# Recognition of a response regulator receiver domain by a helical minibinder

The target is a response regulator receiver domain-containing protein, and the binder is a 63-residue miniprotein with three helices.

Target sequence: MTTETKINEKRKHRCVIVDDDPLLVELLEAYINDTPELTLVGSFNNASEAIQILSHEQKIDFLFLDIKMNGISGIEAAIKLRDTVKYLIFITAYSQYAMDAHQVNADQYLLKPVSYSKFISCLNGLLEKNNRQQRLS

Starting binder: NDPGLTPEERRKLHIELLLERHKYIQAGIITHADLDAAFEAFEAGGQEAMEEEMAEILPYKAQ

This is the structural model for those sequences.
């Protein structure tokens, strides 16, 4: 079809972080800023604020979301944001919520802390899976 | 490896150390591969192992 296949695949992927641990937020911001294919469009330390602001935003490519937060849980936030987000990635200290993450169609479930290589491998895996699906259709 | 650290305290220490070392990436002194090696050293042996790994990386780059 076209030689570039898709113009939008060259645009930066829009990332949002929601986690009430400021150290984790700072680390993920650093990883995103180090990665030319990504752009950070928001970071929130509580889920209620994220839901409020993001419901008026353009579609988000990657949402990095903690499960256990003060106030509304990450699972509740995921339910409300699922249709706004292309890839939903939980990053959490707790391994026991994998079934809950599956029920909201999370694309990945990672344990804190996350290395840069694991972070990039996760995102590349999701992008590669999407490319194979599009090529077949 | 640090006596008295809860899993949460250990995780927070790990992230703090990663952020401090990330400054070397921004300065062009180390690479992401170097920092990933330090990450794995912390997972295996805590702060002491990470500091030993960084000492092998940094003496020729940070001076």
């Amino acid at each position: 079809m076209t030689t570039e296949t898709k113009i939008n695949e060259k645009r930066k992927h829009r990332c949002v972080i929601v986690d009430d641990d400021p150290l984790l937020v700072e680390l993920l911001e650093a990883y995103i800023n180090d990665t030319p294919e990504l752009t950070l469009v928001g970071s929130f330390n509580n889920a209620s604020e994220a839901i409020q602001i993001l419901s008026h935003e353009q579609k988000i490519d990657f949402l990095f979301l903690d499960i256990k937060m003060n106030g509304i849980s990450g699972i509740e936030a995921a339910i409300k944001l699922r249709d706004t987000v292309k890839y939903l990635i939980f990053i959490t200290a707790y391994s026991q919520y994998a079934m809950d993450a599956h029920q909201v169609n999370a694309d990945q479930y990672l344990l804190k802390p996350v290395s840069y290589s694991k972070f990039i491998s996760c995102l590349n895996g999701l992008l590669e899976k999407n490319n194979r699906q599009q090529r077949l259709s | 490896n640090d006596p008295g650290l809860t899993p949460e305290e250990r995780r927070k220490l790990h992230i703090e150390l990663l952020l401090e070392r990330h400054k070397y990436i921004q300065a062009g002194i180390i690479t992401h591969a170097d920092l990933d090696a330090a990450f794995e050293a912390f997972e295996a042996g805590g702060q002491e192992a990470m500091e030993e790994e960084m000492a092998e990386i940094l003496p020729y780059k940070a001076q």

The binder's first helix lays I15, L18 and L19 against a largely nonpolar target patch formed by L23, E26, L27 and P113. Binder K12 and E16 flank target L23, binder R11 and H14 meet the loop around target P113, and binder H22 hydrogen-bonds to target D34.

From the second helix, H32 also bonds to target D34, and F39 covers target P113, V114 and S115. Binder D36 hydrogen-bonds to the backbone of target Y116 and S117 and to the S117 side chain.

All structures and binding changes here are computed from modelled interfaces, and none is measured. Each variant is built on and compared with the template, the best design so far. Mutations always refer to the binder.

## K12->L, L18->S and D36->N

The calculation strongly disfavors this variant and finds no reliable binding mode. Serine is too small and polar to replace leucine against target L27. Asparagine keeps the shape of D36 but loses its charge and trades an acceptor oxygen for a donor group, which may suit the target backbone at Y116 and S117 poorly.

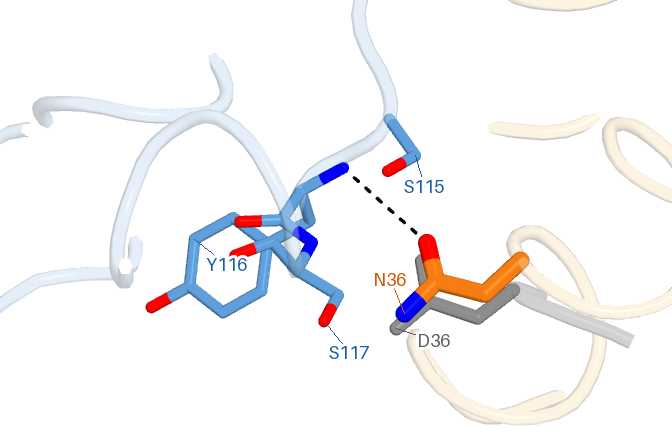
D36->N beside target S115, Y116 and S117, with the old side chain gray, the new one orange and target residues blue. In every panel, a dashed line is a polar contact in that particular model; the text follows the consensus of the predictions, so the two can differ.

## R11->M, K12->F and E16->D

The predicted effect is negative. M11 keeps arginine's contacts with target A93 and K112 but loses P113. F12 leaves target L23 for D21, an acidic partner ill suited to a nonpolar ring, and the shorter D16 only grazes L23. Thinner coverage of L23 and P113 plausibly explains the decline.

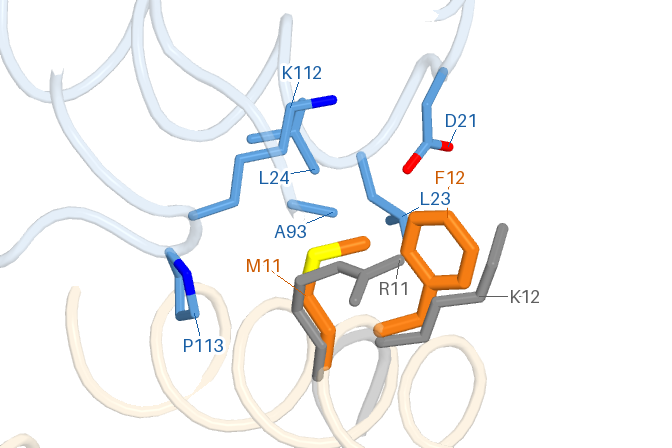
R11->M and K12->F with target D21, L23, L24, A93, K112 and P113.

## K12->I, E16->W and D36->V

These mutations are expected to reduce affinity sharply, and the model cannot place the binder with confidence. Bulky nonpolar groups replace the flexible chains around target L23, while valine's side chain cannot make the hydrogen bonds of D36 to target Y116 and S117.

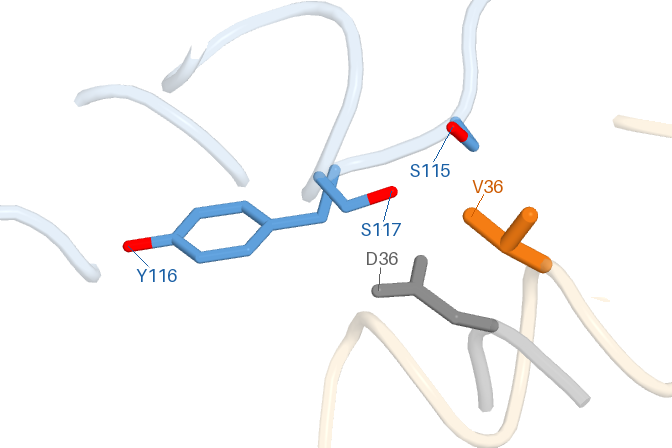
D36->V, overlaid on the template's pose, near target S115, Y116 and S117.

## H14->R, F39->H, E40->D and E51->K

This variant badly underperforms in silico, with no dependable pose. In the template, H14 and F39 both rest on target P113, whereas E40 and E51 make no lasting contact. Adding charge and polarity around that nonpolar proline is a possible cause, though no mutation is isolated.

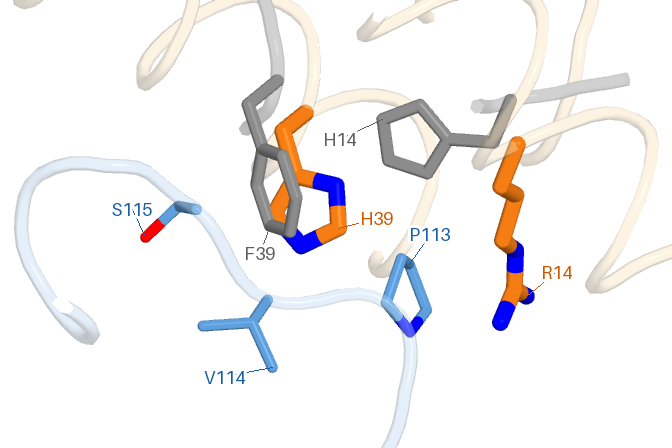
F39->H and H14->R with target P113, V114 and S115.

## R11->K, K12->H and D36->P

A large loss of affinity is predicted, and the docking is uncertain. Lysine keeps the charge of R11 but lacks its broad guanidinium group, and histidine replaces the flexible chain beside target L23. Proline removes the hydrogen-bonding side chain of D36 and may distort the second helix.

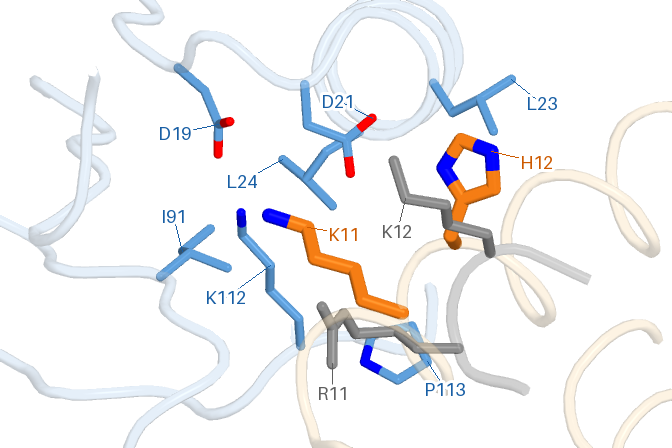
R11->K and K12->H, overlaid on the template's pose, near target D21, L23, L24, K112 and P113.

## R11->Y, L19->K, H22->Y and D36->V

The calculation weighs heavily against this set and yields no trustworthy complex. Lysine brings a charge to where L19 covers target L27, and valine again strips D36 of its polar group. Tyrosines also replace the residues facing target P113 and D34, so the causes cannot be separated.

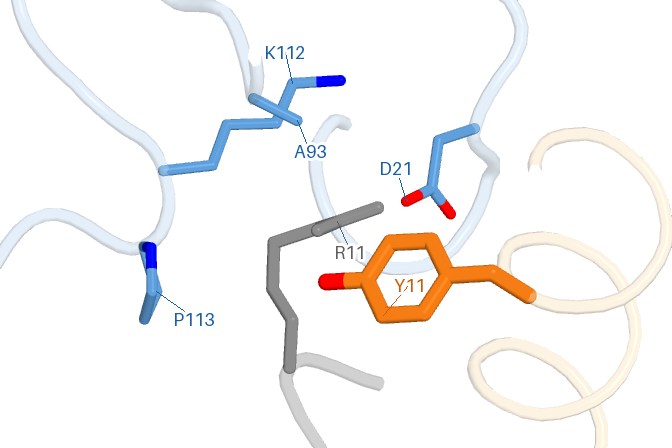
R11->Y, overlaid on the template's pose, near target D21, A93, K112 and P113.

## K12->E, E16->H, L19->F and F39->A

The predicted effect is strongly negative, with no clear binding mode. Alanine removes the ring covering target P113 to S115. Glutamate at 12 may be repelled by nearby target D21, and phenylalanine may fit less well than leucine over target E26 and L27.

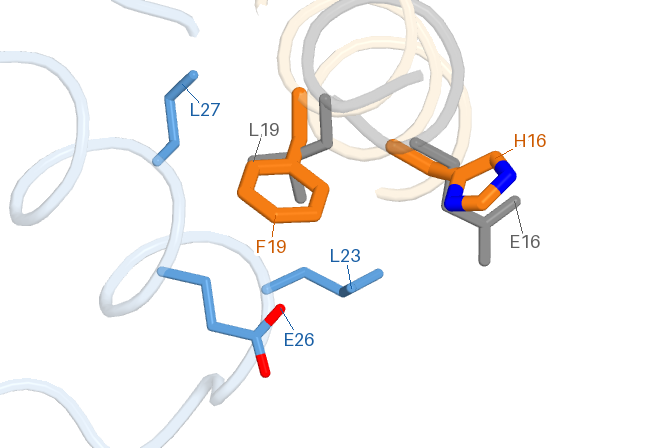
L19->F and E16->H with target L23, E26 and L27.

## I15->Y, L19->G, D36->N and F39->M

This variant falls far below the template in silico and has no credible pose. Binder I15 spans target L23, L27 and P113, a space that tyrosine may overfill. Glycine removes the neighboring leucine's packing and tends to weaken a helix, while the second helix loses both its aspartate and its phenyl ring.

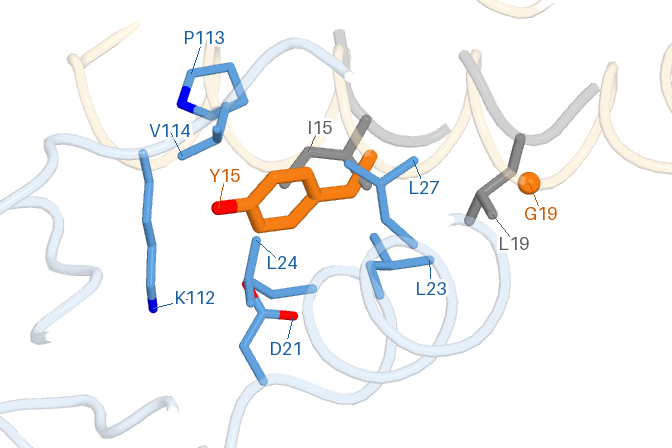
I15->Y and L19->G, overlaid on the template's pose, near target L23, L24, L27 and P113.

## L19->Y, H32->W and E43->L

Affinity is expected to drop steeply, and the binder's position is unresolved. Tryptophan may be too large for the place where H32 lies against target Y116 and bonds to D34. Tyrosine adds bulk over target L27 as well. Binder E43 only brushes target P113, so little direct contact is at stake there.

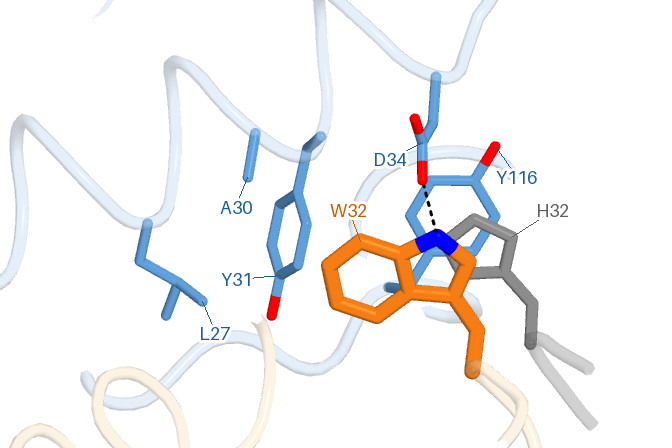
H32->W with target L27, A30, Y31, D34 and Y116.

## E9->Q, E40->D, E48->K and P59->K

This variant is favored by the calculation and becomes the template. None of these positions holds a steady target contact before or after, so contacts do not explain the gain. The binder becomes less negative, which might suit a site bordered by acidic residues, and removing a proline might steady the third helix.

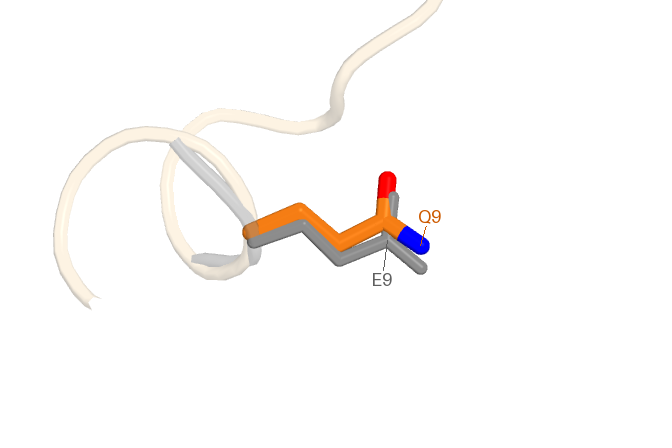
E9->Q, with no target residue close enough to be drawn.

## H14->L, L19->N, H22->Y and F39->I

The predicted effect is large and negative, despite some new contacts. L14 still meets target P113, and N19 hydrogen-bonds to the backbone of target L23 and L27. Y22 keeps the bond to target D34 and also reaches Y31 and Y116.

However, I39 retains only target S115, binder I15 loses target L27, and binder H32 parts from target D34. The new contacts apparently fail to compensate for those lost.

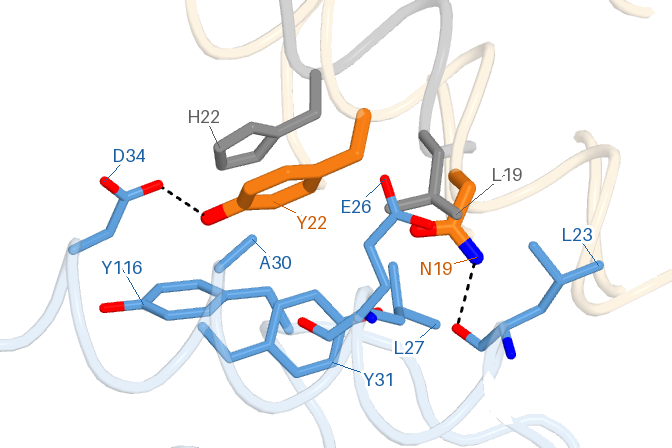
H22->Y and L19->N with target L23, E26, L27, A30, Y31, D34 and Y116.

## R11->G, H14->N and L18->N

These mutations are expected to weaken binding substantially. G11 and N14 only skim target P113, and arginine's contacts with target A93 and K112 disappear. N18 gives up target L27 for a hydrogen bond to Y31, probably a poor exchange, since polar groups must shed water to bind.

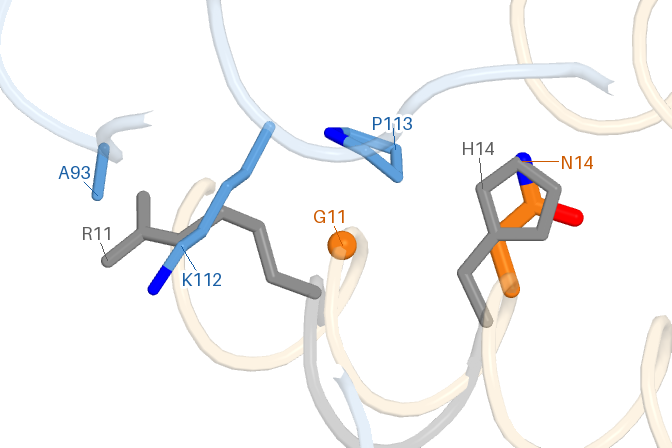
R11->G and H14->N with target A93, K112 and P113.

## R11->F, K12->V, H14->L and H22->I

The variant underperforms by a wide margin in silico. In the current template, K12 forms a salt bridge with target D21; valine loses it and scarcely reaches L23. I22 meets target A30 and Y31 but cannot bond to D34. F11 and L14 stay on target P113, yet F11 misses A93 and binder I15 slips off P113. Greater hydrophobicity seems no substitute for matched polar partners.

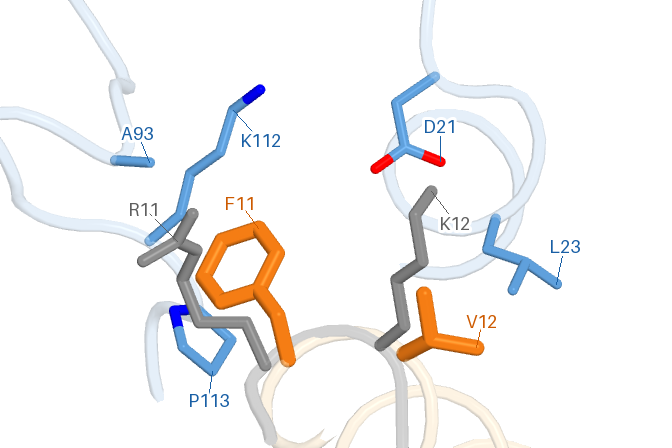
R11->F and K12->V with target D21, L23, A93, K112 and P113.

## H14->Q, R21->Y and E56->R

This combination is expected to enhance affinity and is carried forward as the template. Q14 rests on target P113 as histidine did, while binder positions 21 and 56 still lack a steady target contact. Glutamine suits a helix and can offer its methylene groups to proline, but the contacts leave the gain unexplained, and no single mutation can be credited.

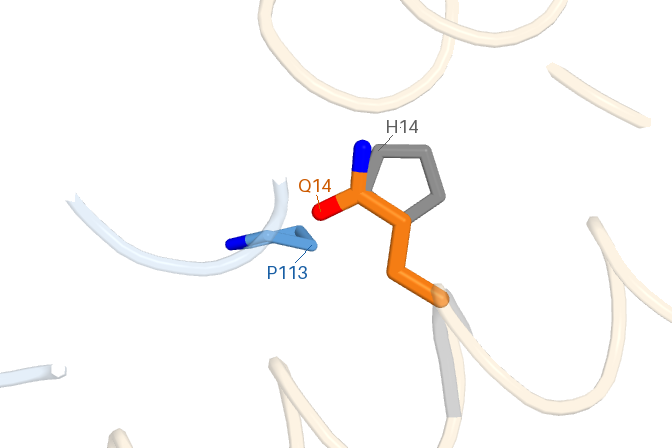
H14->Q beside target P113.

## I15->V, H22->Y, D36->Y and F39->M

The calculation strongly disfavors these changes and settles on no convincing pose. Valine shortens the central side chain between target L23, L27 and P113. Tyrosines replace compact hydrogen-bonding residues facing target D34 and S117, and methionine lacks the flat surface that F39 presents to the target loop.

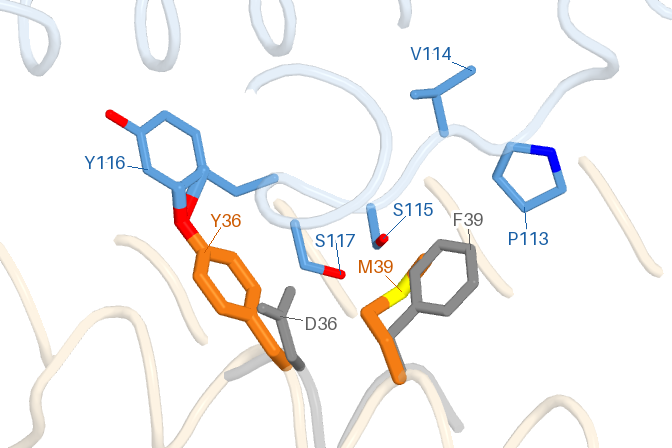
D36->Y and F39->M with target P113 through S117.

## K12->M, E16->L and H22->S

Predicted affinity falls markedly, and the binder shifts on the target. Although more hydrophobic, M12 and L16 make only glancing contact with target L23. S22 hardly reaches target A30 and loses the bond to D34, which may help explain the movement.

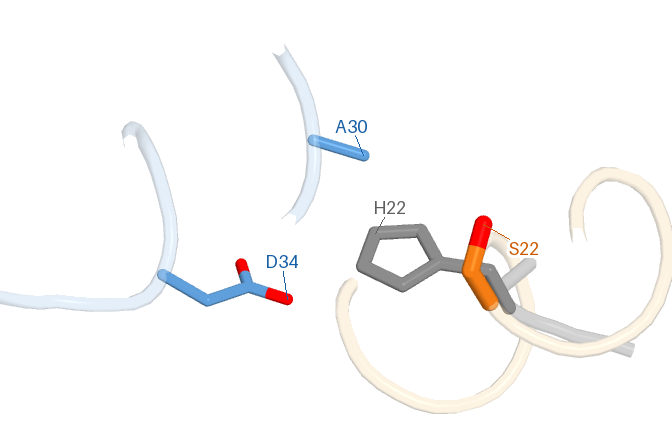
H22->S with target A30 and D34.

## I15->Y, H22->Y, H32->N and D36->M

This variant fares far worse in silico, without a well-defined complex. Both histidines that bond to target D34 are replaced, and methionine cannot reproduce the bonds of D36 to target Y116 and S117. Tyrosine at 15 may again crowd the nonpolar center.

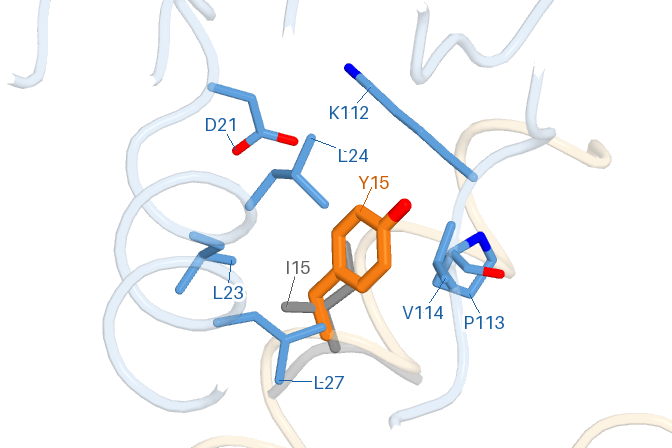
I15->Y, overlaid on the template's pose, near target L23, L24, L27, P113 and V114.

## Q14->L, A37->Q, F39->H and R56->A

The predicted effect is negative. L14 keeps target P113, and positions 37 and 56 make no lasting contact. H39 holds target P113 and S115 but loses V114, while the unmutated binder D36 loses its bonds to the backbone of target Y116 and S117. This suggests that F39 helps seat D36, although the other mutations may contribute.

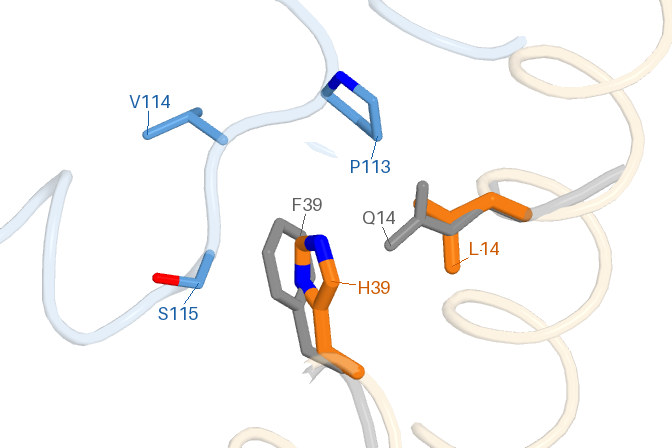
F39->H and Q14->L with target P113, V114 and S115.

## The resulting design

The best design combines E9->Q, E40->D, E48->K and P59->K with H14->Q, R21->Y and E56->R. It far outperforms the starting binder in silico, and its predicted interface is confident.

Final binder: NDPGLTPEQRRKLQIELLLEYHKYIQAGIITHADLDAAFDAFEAGGQKAMEEEMARILKYKAQ

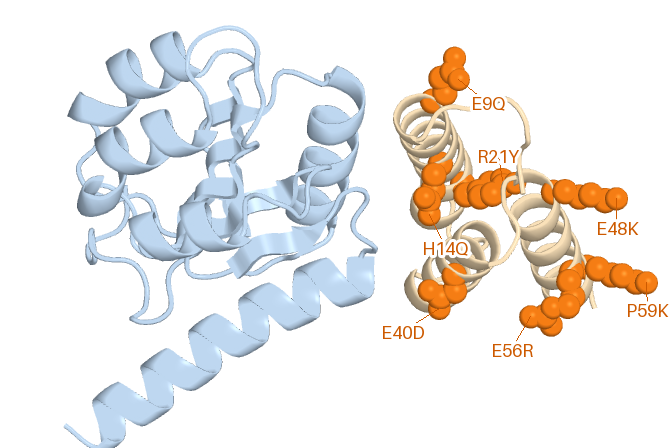
The final complex, with the target pale blue, the binder pale orange and side chains that differ from the start as orange spheres.

## What this target wants from a binder

The predictions favor an aliphatic center, with binder I15, L18 and L19 covering target L23, L27 and P113, and F39 lying across target P113 to S115. Around it, they favor long side chains: binder R11 along target A93, K112 and P113, and binder K12 and E16 beside target L23. Glutamine serves at binder position 14, against target P113.

The preferred polar anchors are binder H22 and H32 at target D34, and binder D36 at target Y116 and S117. Every variant replacing D36 lacks a reliable pose, even with asparagine. Because mutations always come in groups, all these individual preferences are inferences.

The calculations argue against shrinking, enlarging or adding polarity to the nonpolar center, and against trading the polar anchors for hydrophobic bulk. Both predicted gains preserve the original contacts and make the binder less negative, chiefly through positions that have no steady contact with the target.